The starting design is a 68-residue minibinder made of a short N-terminal loop and two helices. Its target is a helix-turn-helix transcriptional regulator from the Terrabacteria group, possibly just one domain of the full protein. All structures and binding effects described here are computed, and none has been measured.

Target sequence: MIIQMTDQIRDSIRNLRKSKGVRGDDLSKAVNKSPSYISRIENGKTVTIEDSTLFSVFQNLLGQDEESVQEYMDMFINQVPVFDDFSNRVSSLSNIKQTILNDFIDCLANPENSDQFTKSVVDAISLSSQAESPSTVDMFTATLAQMMRTWKQRRKVEEEIYSDMLKSLR

Starting binder: SRDLPPGARAIVEENIAVNEGLRAAYEEAIRELQRAGPTRSNQIDIRLLRSFLRIVDHDQRIWRAFLA

The predicted pose of the binder on its target:
Amino acid sequence: MIIQMTDQIRDSIRNLRKSKGVRGDDLSKAVNKSPSYISRIENGKTVTIEDSTLFSVFQNLLGQDEESVQEYMDMFINQVPVFDDFSNRVSSLSNIKQTILNDFIDCLANPENSDQFTKSVVDAISLSSQAESPSTVDMFTATLAQMMRTWKQRRKVEEEIYSDMLKSLR
Amino acid sequence: SRDLPPGARAIVEENIAVNEGLRAAYEEAIRELQRAGPTRSNQIDIRLLRSFLRIVDHDQRIWRAFLA
Repeated sequence: MIIQMTDQIRDSIRNLRKSKGVRGDDLSKAVNKSPSYISRIENGKTVTIEDSTLFSVFQNLLGQDEESVQEYMDMFINQVPVFDDFSNRVSSLSNIKQTILNDFIDCLANPENSDQFTKSVVDAISLSSQAESPSTVDMFTATLAQMMRTWKQRRKVEEEIYSDMLKSLR
Repeated sequence: SRDLPPGARAIVEENIAVNEGLRAAYEEAIRELQRAGPTRSNQIDIRLLRSFLRIVDHDQRIWRAFLA
């Protein structure tokens, strides 16, 4: 599969390589490319990349099992570019979808929800169109339903704890 | 253990039970796909189910923290 190079992918490669002390030409050799290959990626000259080559680059930099490397790579390659006209995109949604989006923004704004949790939600949405099993699609729907319910239920718990605390002060 | 108001405790325990059920279903679905073999389609479904497990496990940690 051919992947479009993004600044996010380029920055990830550069930052990981520098943090690990790996030379660009050494990494290029490790993935069976010319010595300048990684430099061309990092300087924005490479427009596309094979998924197998990108996987090999992250595998060499992370030194983790294949599943962990694939999860890391998926953080970048399944993302939709952010458009400048965000408000027009939101206003074009139905009222029901705007309500759901507001509830989702409340989830993202909660500091208890880590970037890793947020990525897991985005991965689930991004991969759901590729699911071939009807039961996997049903489980996606159940997961989304639980996520939306849990936010409302946490607020109820917090309200009851606060109300109980006020009673104890009397 | 923490003393929760009865209404709050009921909500916490209900959500823990829901998450335990979801986790068990997703783990069984992964085992079924692993037994079916390492096709590309099955690997995509397994990755998706593992993302669901991370979501459920994150939520479960928060709910269980109310009882700690």

The binder lies along the target's C-terminal helices. Its opening loop and first helix follow the target from Asp164 back to Met139. Its second helix returns alongside, setting Leu48, Phe52 and Ile55 against a largely nonpolar surface that includes target Phe117, Val121, Ala124 and Phe140. Farther along, binder Asp59 pairs with target Arg154, and binder Trp63 and Phe66 meet target Val157. Each variant is compared with its parent, the best design up to that point.

## Variant 1: R50S

Binder Arg50, on the second helix, has no lasting contact with the target. R50S yields a binder predicted to grip the target about as firmly as the parent does. Serine makes no contact either, so the long, charged side chain appears unnecessary for binding. The parent stays.

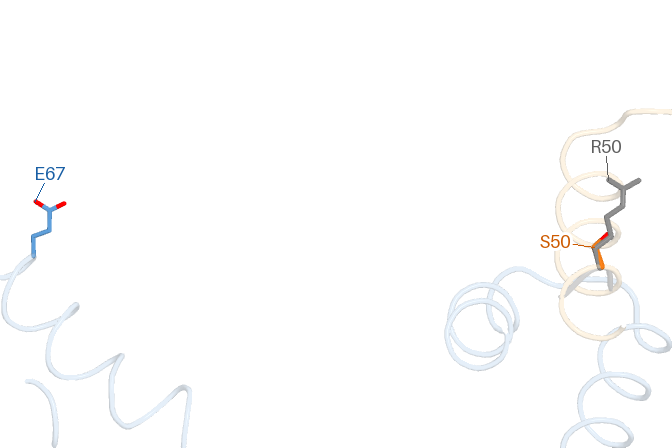
R50S is shown with target Glu67, with the old side chain in gray, the new one in orange and the target in blue. Throughout, dashed lines are the polar contacts of just the one model drawn; the text goes by what most predictions agree on, which may be fewer bonds.

## Variant 2: G7S and E28R

Both substitutions fall in the first helix, where Gly7 only grazes target Glu160 and Glu28 makes no stable contact. For this binder, the pair is predicted to be binding-neutral. Ser7 gains a hydrogen bond to Glu160, while Arg28 stays clear of the target. A bond near the edge of the interface may gain little over bonding to water. The pair is not kept.

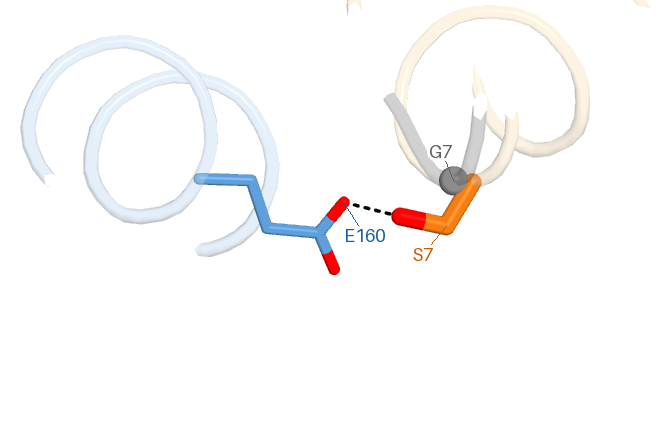
G7S is shown with target Glu160.

## Variant 3: G7S and Y26Q

G7S returns, now with a substitution at binder Tyr26, which rests against target Met139 and hydrogen-bonds to its backbone and to Thr143. When these substitutions are introduced, the modelled complex is tighter.

Ser7 again bonds to Glu160. Gln26 gives up the backbone bond but keeps the Met139 contact and the Thr143 bond. Binder Leu22 and Ala25 now reach target Ala142 and Met139, and binder Asn15 bonds to Arg149, though Ala29 and Arg54 lose contacts. The slimmer glutamine may let the first helix settle more closely. Variant 2 points toward Y26Q as the source of the gain, but neither substitution is tested alone. Both are carried forward.

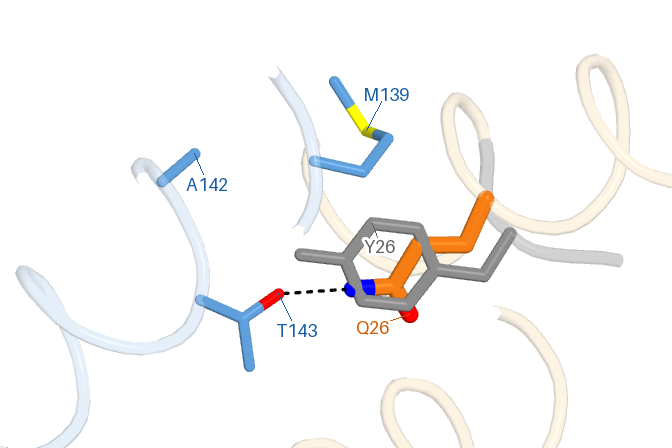
Y26Q is shown with target Met139, Ala142 and Thr143.

## Variant 4: L49K

Binder Leu49, on the second helix, lies against target Met139. L49K gives a binder expected to hold the target less firmly than the parent. Lysine scarcely reaches Met139, and the first helix loses contacts with target Gln146 and Val157. A charged, flexible side chain is probably a poor cover for the nonpolar methionine. Leu49 stays.

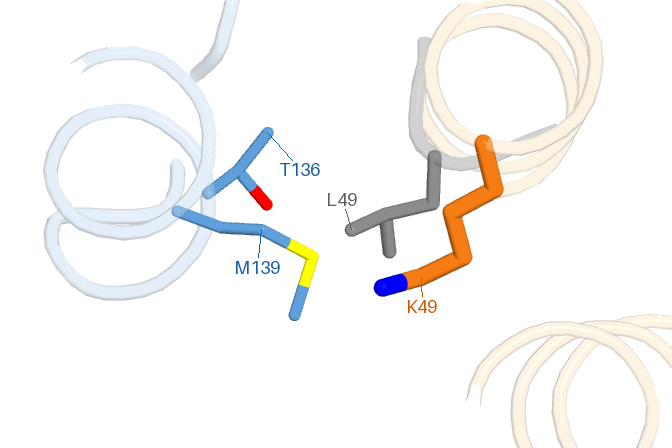
L49K is shown with target Thr136 and Met139.

## Variant 5: S7Q

The parent's Ser7 hydrogen-bonds to target Glu160. S7Q is computed to have little effect on binding. Gln7 touches Glu160 without bonding to it, and the backbone bond from binder Ala8 to that residue also goes. These peripheral bonds thus seem to contribute little. Serine is retained.

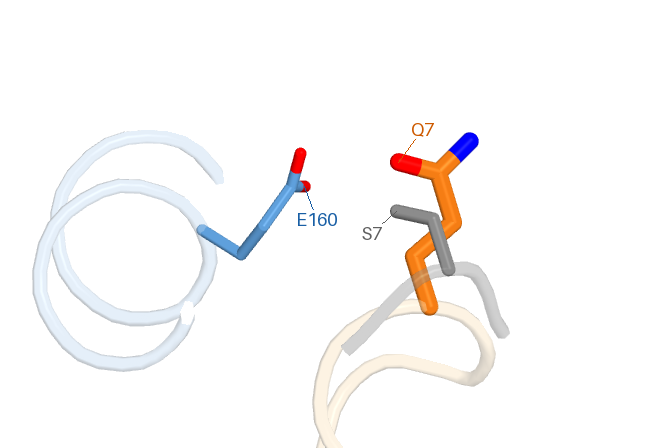
S7Q is shown with target Glu160.

## Variant 6: F52L

Binder Phe52 sits midway along the second helix, against target Ala124, Met139 and Phe140. With F52L, the predicted complex is tighter.

Leu52 keeps Met139 and Phe140 and trades Ala124 for Thr143. Its neighbours fill in: binder Leu48 reaches Phe140, Ser51 meets Ala124, and Ser41 forms a hydrogen bond to Glu132. Leucine preserves the nonpolar character with less bulk, which probably lets the helix seat better. F52L joins the parent.

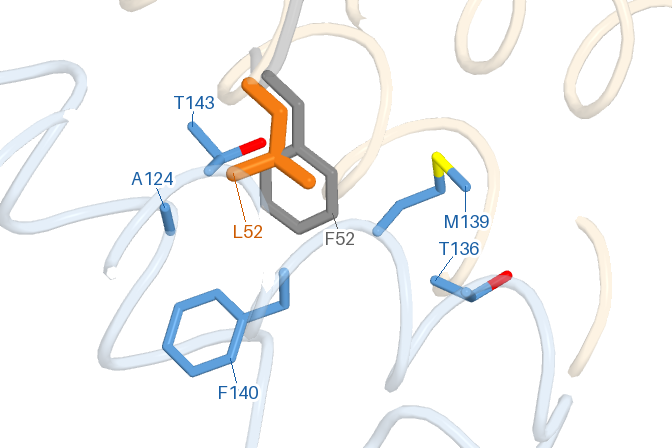
F52L is shown with target Ala124, Thr136, Met139, Phe140 and Thr143.

## Variant 7: I44K and I55A

On the second helix, Ile44 touches target Gln130, while Ile55 nestles among target Phe117, Ser120, Val121 and Met147. Together, I44K and I55A yield a binder with a weaker predicted grip than the parent's.

Both new side chains only brush their former partners. Binder Asp45 gains contacts with the target's Glu132–Ser133 loop, but Leu48 loses Phe140. Alanine plausibly leaves a nonpolar hollow unfilled, though the lysine may share the cost. Neither is kept.

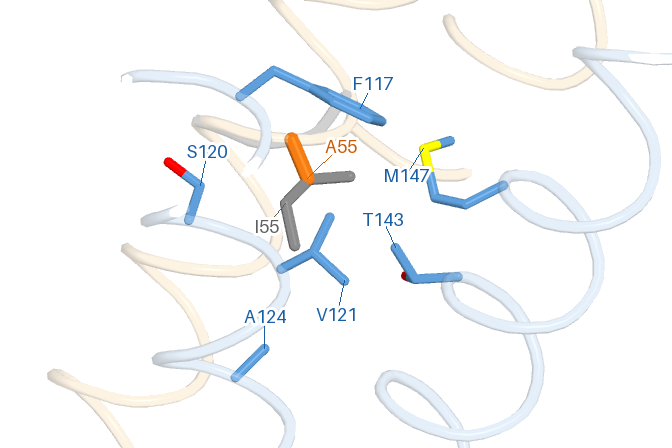
I55A is shown with target Phe117, Ser120, Val121, Ala124, Thr143 and Met147.

## Variant 8: E14Y

In the parent, Glu14 of the first helix forms a salt bridge with target Arg149. For this binder, E14Y is predicted to be binding-neutral. Tyrosine finds no stable partner, so the bridge disappears at no evident cost, perhaps because water competes well for both charges. The parent is unchanged.

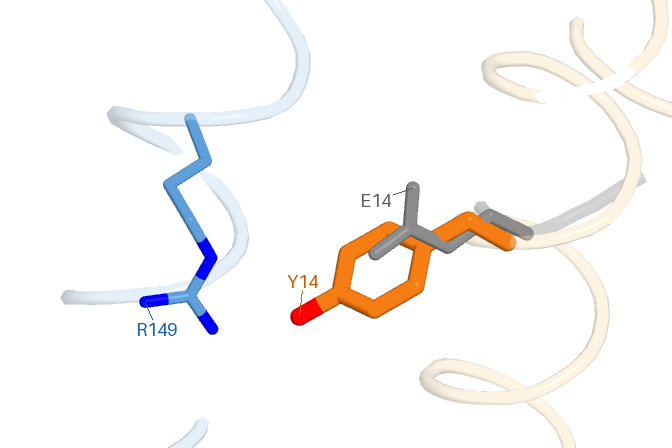
E14Y is shown with target Arg149.

## Variant 9: D59L

Binder Asp59 touches and hydrogen-bonds to target Thr150, although its original salt bridge with Arg154 is no longer seen in the parent. When D59L is introduced, the computed complex is tighter.

Leu59 lies against target Gln146, Met147 and Thr150. Nearby, binder Ile55 shifts from Met147 to Thr143 and Phe66 gains Arg154, while Leu22 and Trp63 give up Ala142 and Val157. The likely explanation is that this site suits a nonpolar side chain: burying a carboxylate is costly, and a bond to threonine may not repay it. D59L is carried forward.

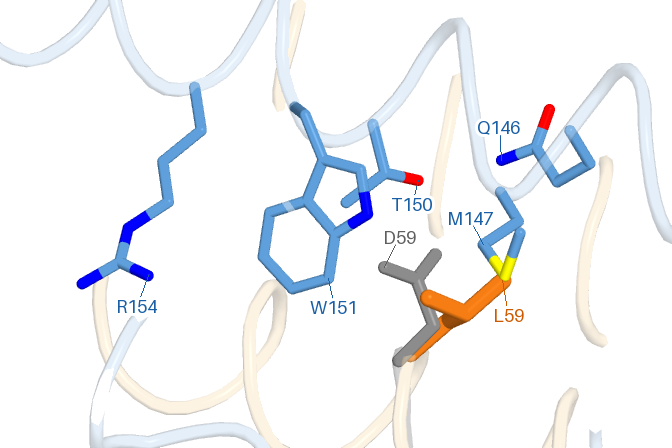
D59L is shown with target Gln146, Met147, Thr150, Trp151 and Arg154.

## Variant 10: I55Y

Binder Ile55 now contacts target Phe117, Ser120, Val121 and Thr143. I55Y produces a binder expected to grip less firmly than the parent. Tyrosine loses Phe117. Binder Asp45 gains a bond to Thr136, but Ser51 leaves Ala124 and His58 loses its bond to Asn113. The ring may be too large for the hollow, displacing the neighbouring helical turns. Ile55 stays.

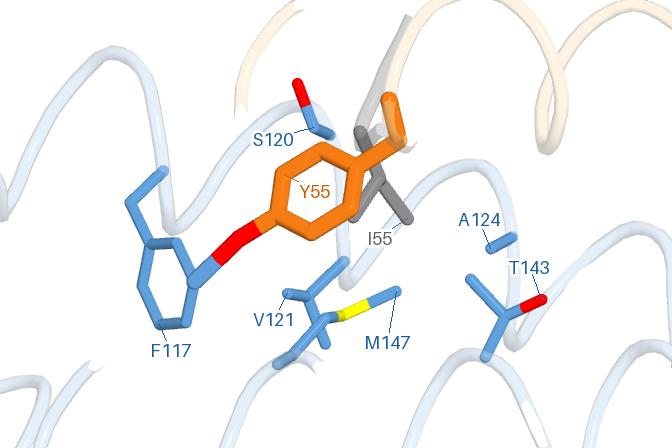
I55Y is shown with target Phe117, Ser120, Val121, Ala124, Thr143 and Met147.

## Variant 11: I30V

Binder Ile30, late in the first helix, does not engage the target. I30V neither helps nor hinders predicted binding. Valine also stays out of contact, as expected of a conservative change away from the interface. It is not adopted.

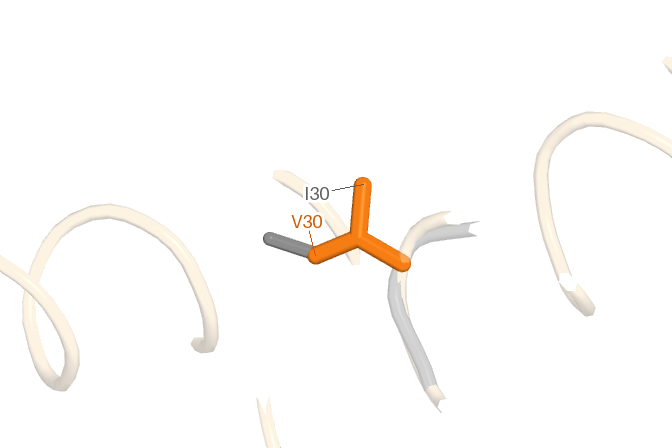
I30V is shown with no target residue close enough to draw.

## Variant 12: L59V

The parent's Leu59 spans target Gln146, Met147 and Thr150. With L59V, the modelled complex is about as tight as before. Valine keeps Met147 and Thr150, and binder Ile55 and Trp63 regain Met147 and Val157, while Ala8 and Ala25 lose contacts. Nonpolar character seems to matter more here than exact length. Leucine remains in the parent.

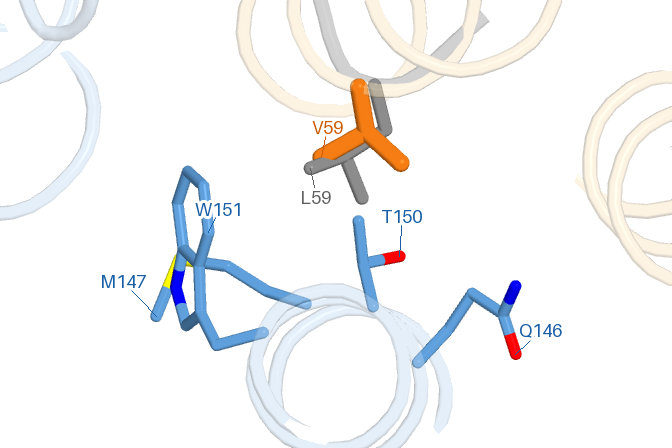
L59V is shown with target Gln146, Met147, Thr150 and Trp151.

## Variant 13: A25I

Binder Ala25 touches target Met139 from the first helix. A25I yields a binder predicted to hold on just as firmly as the parent. Isoleucine meets the same methionine and nothing new, suggesting that there is room here but little more surface to cover. Alanine stays.

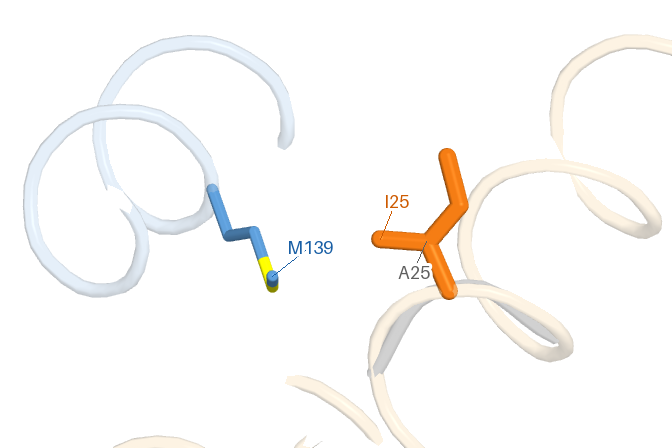
A25I is shown with target Met139.

## Variant 14: D45N and H58L

Binder Asp45 hydrogen-bonds to the backbone of target Glu132 and touches Thr136. Farther along the second helix, His58 bonds to target Asn113 and rests against Phe117. For this binder, D45N and H58L together hinder predicted binding.

Asn45 and Leu58 keep the contacts with Thr136 and Phe117 but lose the hydrogen bonds. Binder Ser41, Leu48 and Leu49 also lose contacts. The polar side chains may help hold the helix in register, though their contributions cannot be separated. Both substitutions are dropped.

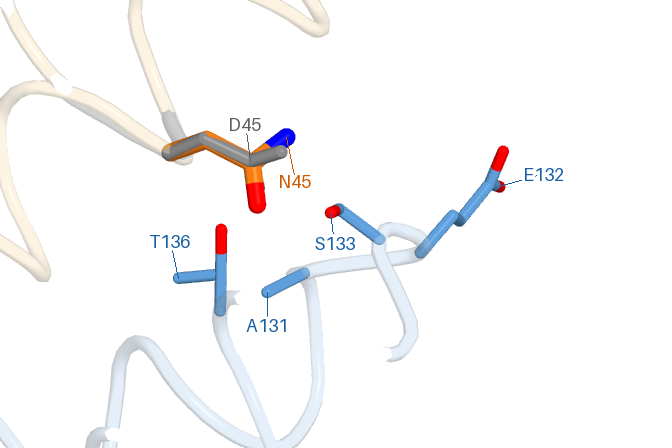
D45N is shown with target Ala131, Glu132, Ser133 and Thr136, with the old binder laid onto the new pose.

## Variant 15: R54L and I62V

On the second helix, Arg54 hydrogen-bonds to target Ser120, and Ile62 touches target Trp151 and Arg154. When R54L and I62V are introduced, the predicted complex is essentially no different in strength. Leu54 just skims Ser120, and Val62 keeps only Trp151. The lost contacts appear dispensable, at least in this combination. The parent stands.

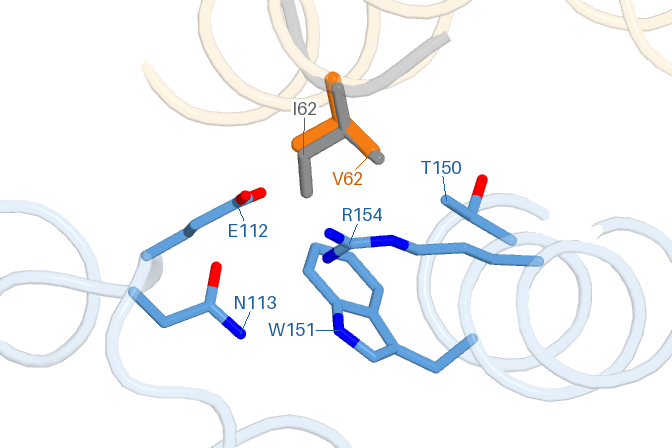
I62V is shown with target Glu112, Asn113, Thr150, Trp151 and Arg154.

## Variant 16: L49F and F66Y

Binder Leu49 covers target Thr136 and Met139, while Phe66, near the C-terminus, lies against target Arg154, Val157, Glu158 and Ile161. L49F and F66Y give a binder whose computed grip matches the parent's.

Both keep their partners, and the tyrosine hydroxyl adds bonds to Arg154 and Glu158. Meanwhile, binder Ser41 and Asp45 lose their bonds to Glu132, with Asp45 bonding to Thr136 instead. Gains and losses may cancel. Unlike lysine, phenylalanine keeps position 49 nonpolar, which may be why it is tolerated. Neither substitution is kept.

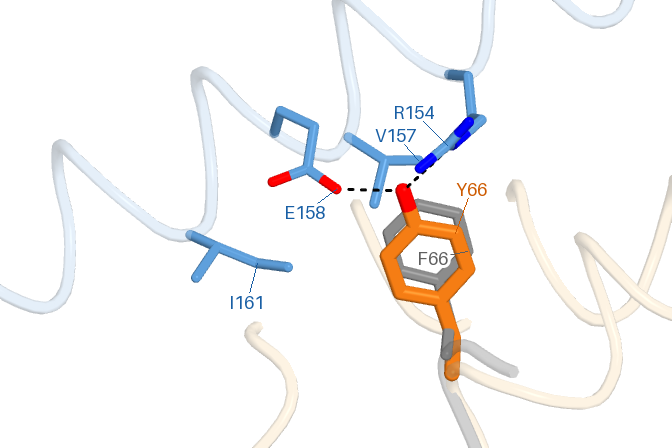
F66Y is shown with target Arg154, Val157, Glu158 and Ile161.

## Variant 17: I55F

Binder Ile55 still sits among target Phe117, Ser120, Val121 and Thr143. I55F is predicted to hinder binding. Phenylalanine trades Ser120 for Met147, and despite new contacts at binder Gln26 and Asp45, nearby Ser51, Arg54 and His58 lose their links to Ala124, Ser120 and Asn113. The resemblance to I55Y suggests that the difficulty is the ring's bulk or shape, more than tyrosine's hydroxyl. Isoleucine is retained.

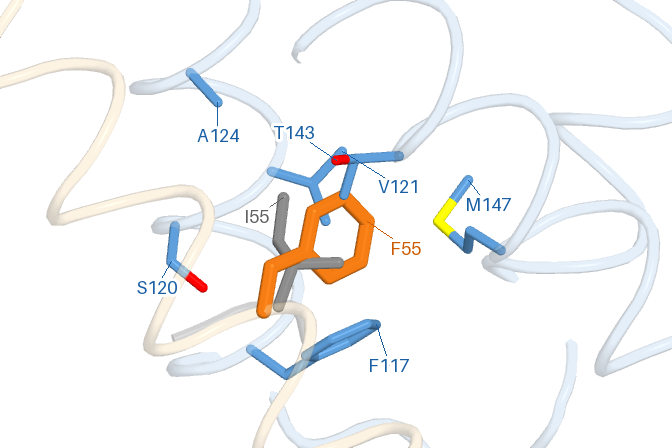
I55F is shown with target Phe117, Ser120, Val121, Ala124, Thr143 and Met147.

## Variant 18: R47W

Binder Arg47, early in the second helix, leans against target Leu127. With R47W, the modelled complex is neither tighter nor weaker. Tryptophan touches the same leucine, while binder Pro5 loses Ile161 and Asp45 loses its bond to Glu132. The ring seems to offer no advantage over arginine's aliphatic stem. It is not adopted.

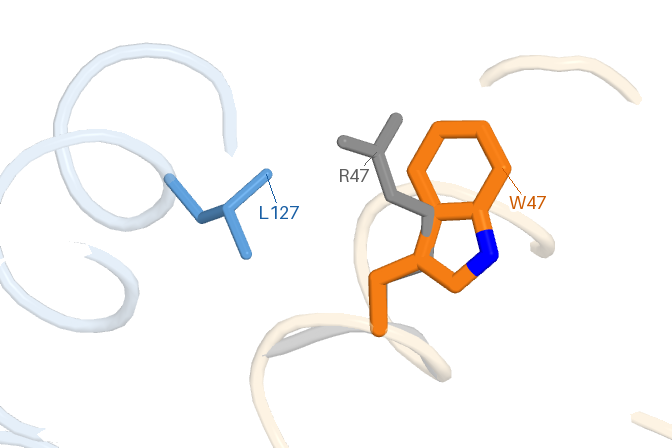
R47W is shown with target Leu127.

## What the target favors

The best design is variant 9, carrying G7S, Y26Q, F52L and D59L. It is predicted to bind far better than the starting design, and its interface is modelled with confidence.

Final binder: SRDLPPSARAIVEENIAVNEGLRAAQEEAIRELQRAGPTRSNQIDIRLLRSLLRIVDHLQRIWRAFLA

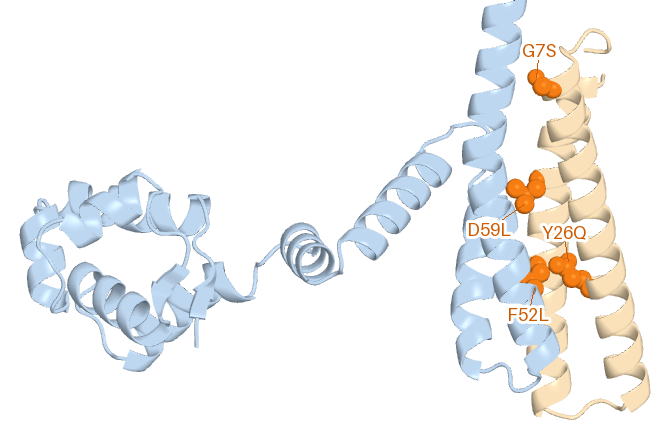
The whole final complex is shown with the target in pale blue, the binder in pale orange and the side chains that differ from the start as orange spheres.

The predictions favor medium-sized aliphatic side chains along the core of the binder's second helix. That means leucine at 52, facing target Met139 and Phe140; isoleucine at 55, facing Phe117 and Val121; and leucine or valine at 59, facing Met147 and Thr150. Position 49 prefers a nonpolar cover for Met139. Binder Leu48 and Trp63 also make broad contacts, but are never varied.

Around that core, the models support Gln26 bonding to target Thr143, a substitution tested only with G7S, and keeping Asp45 and His58, which are tested only as a pair. Extra hydrogen bonds or bulk at the margins bring no clear predicted gain. The choices to avoid are aromatic rings at 55, phenylalanine at 52, aspartate at 59 and lysine at 49. Alanine at 55 is also suspect, though it is tried only alongside I44K.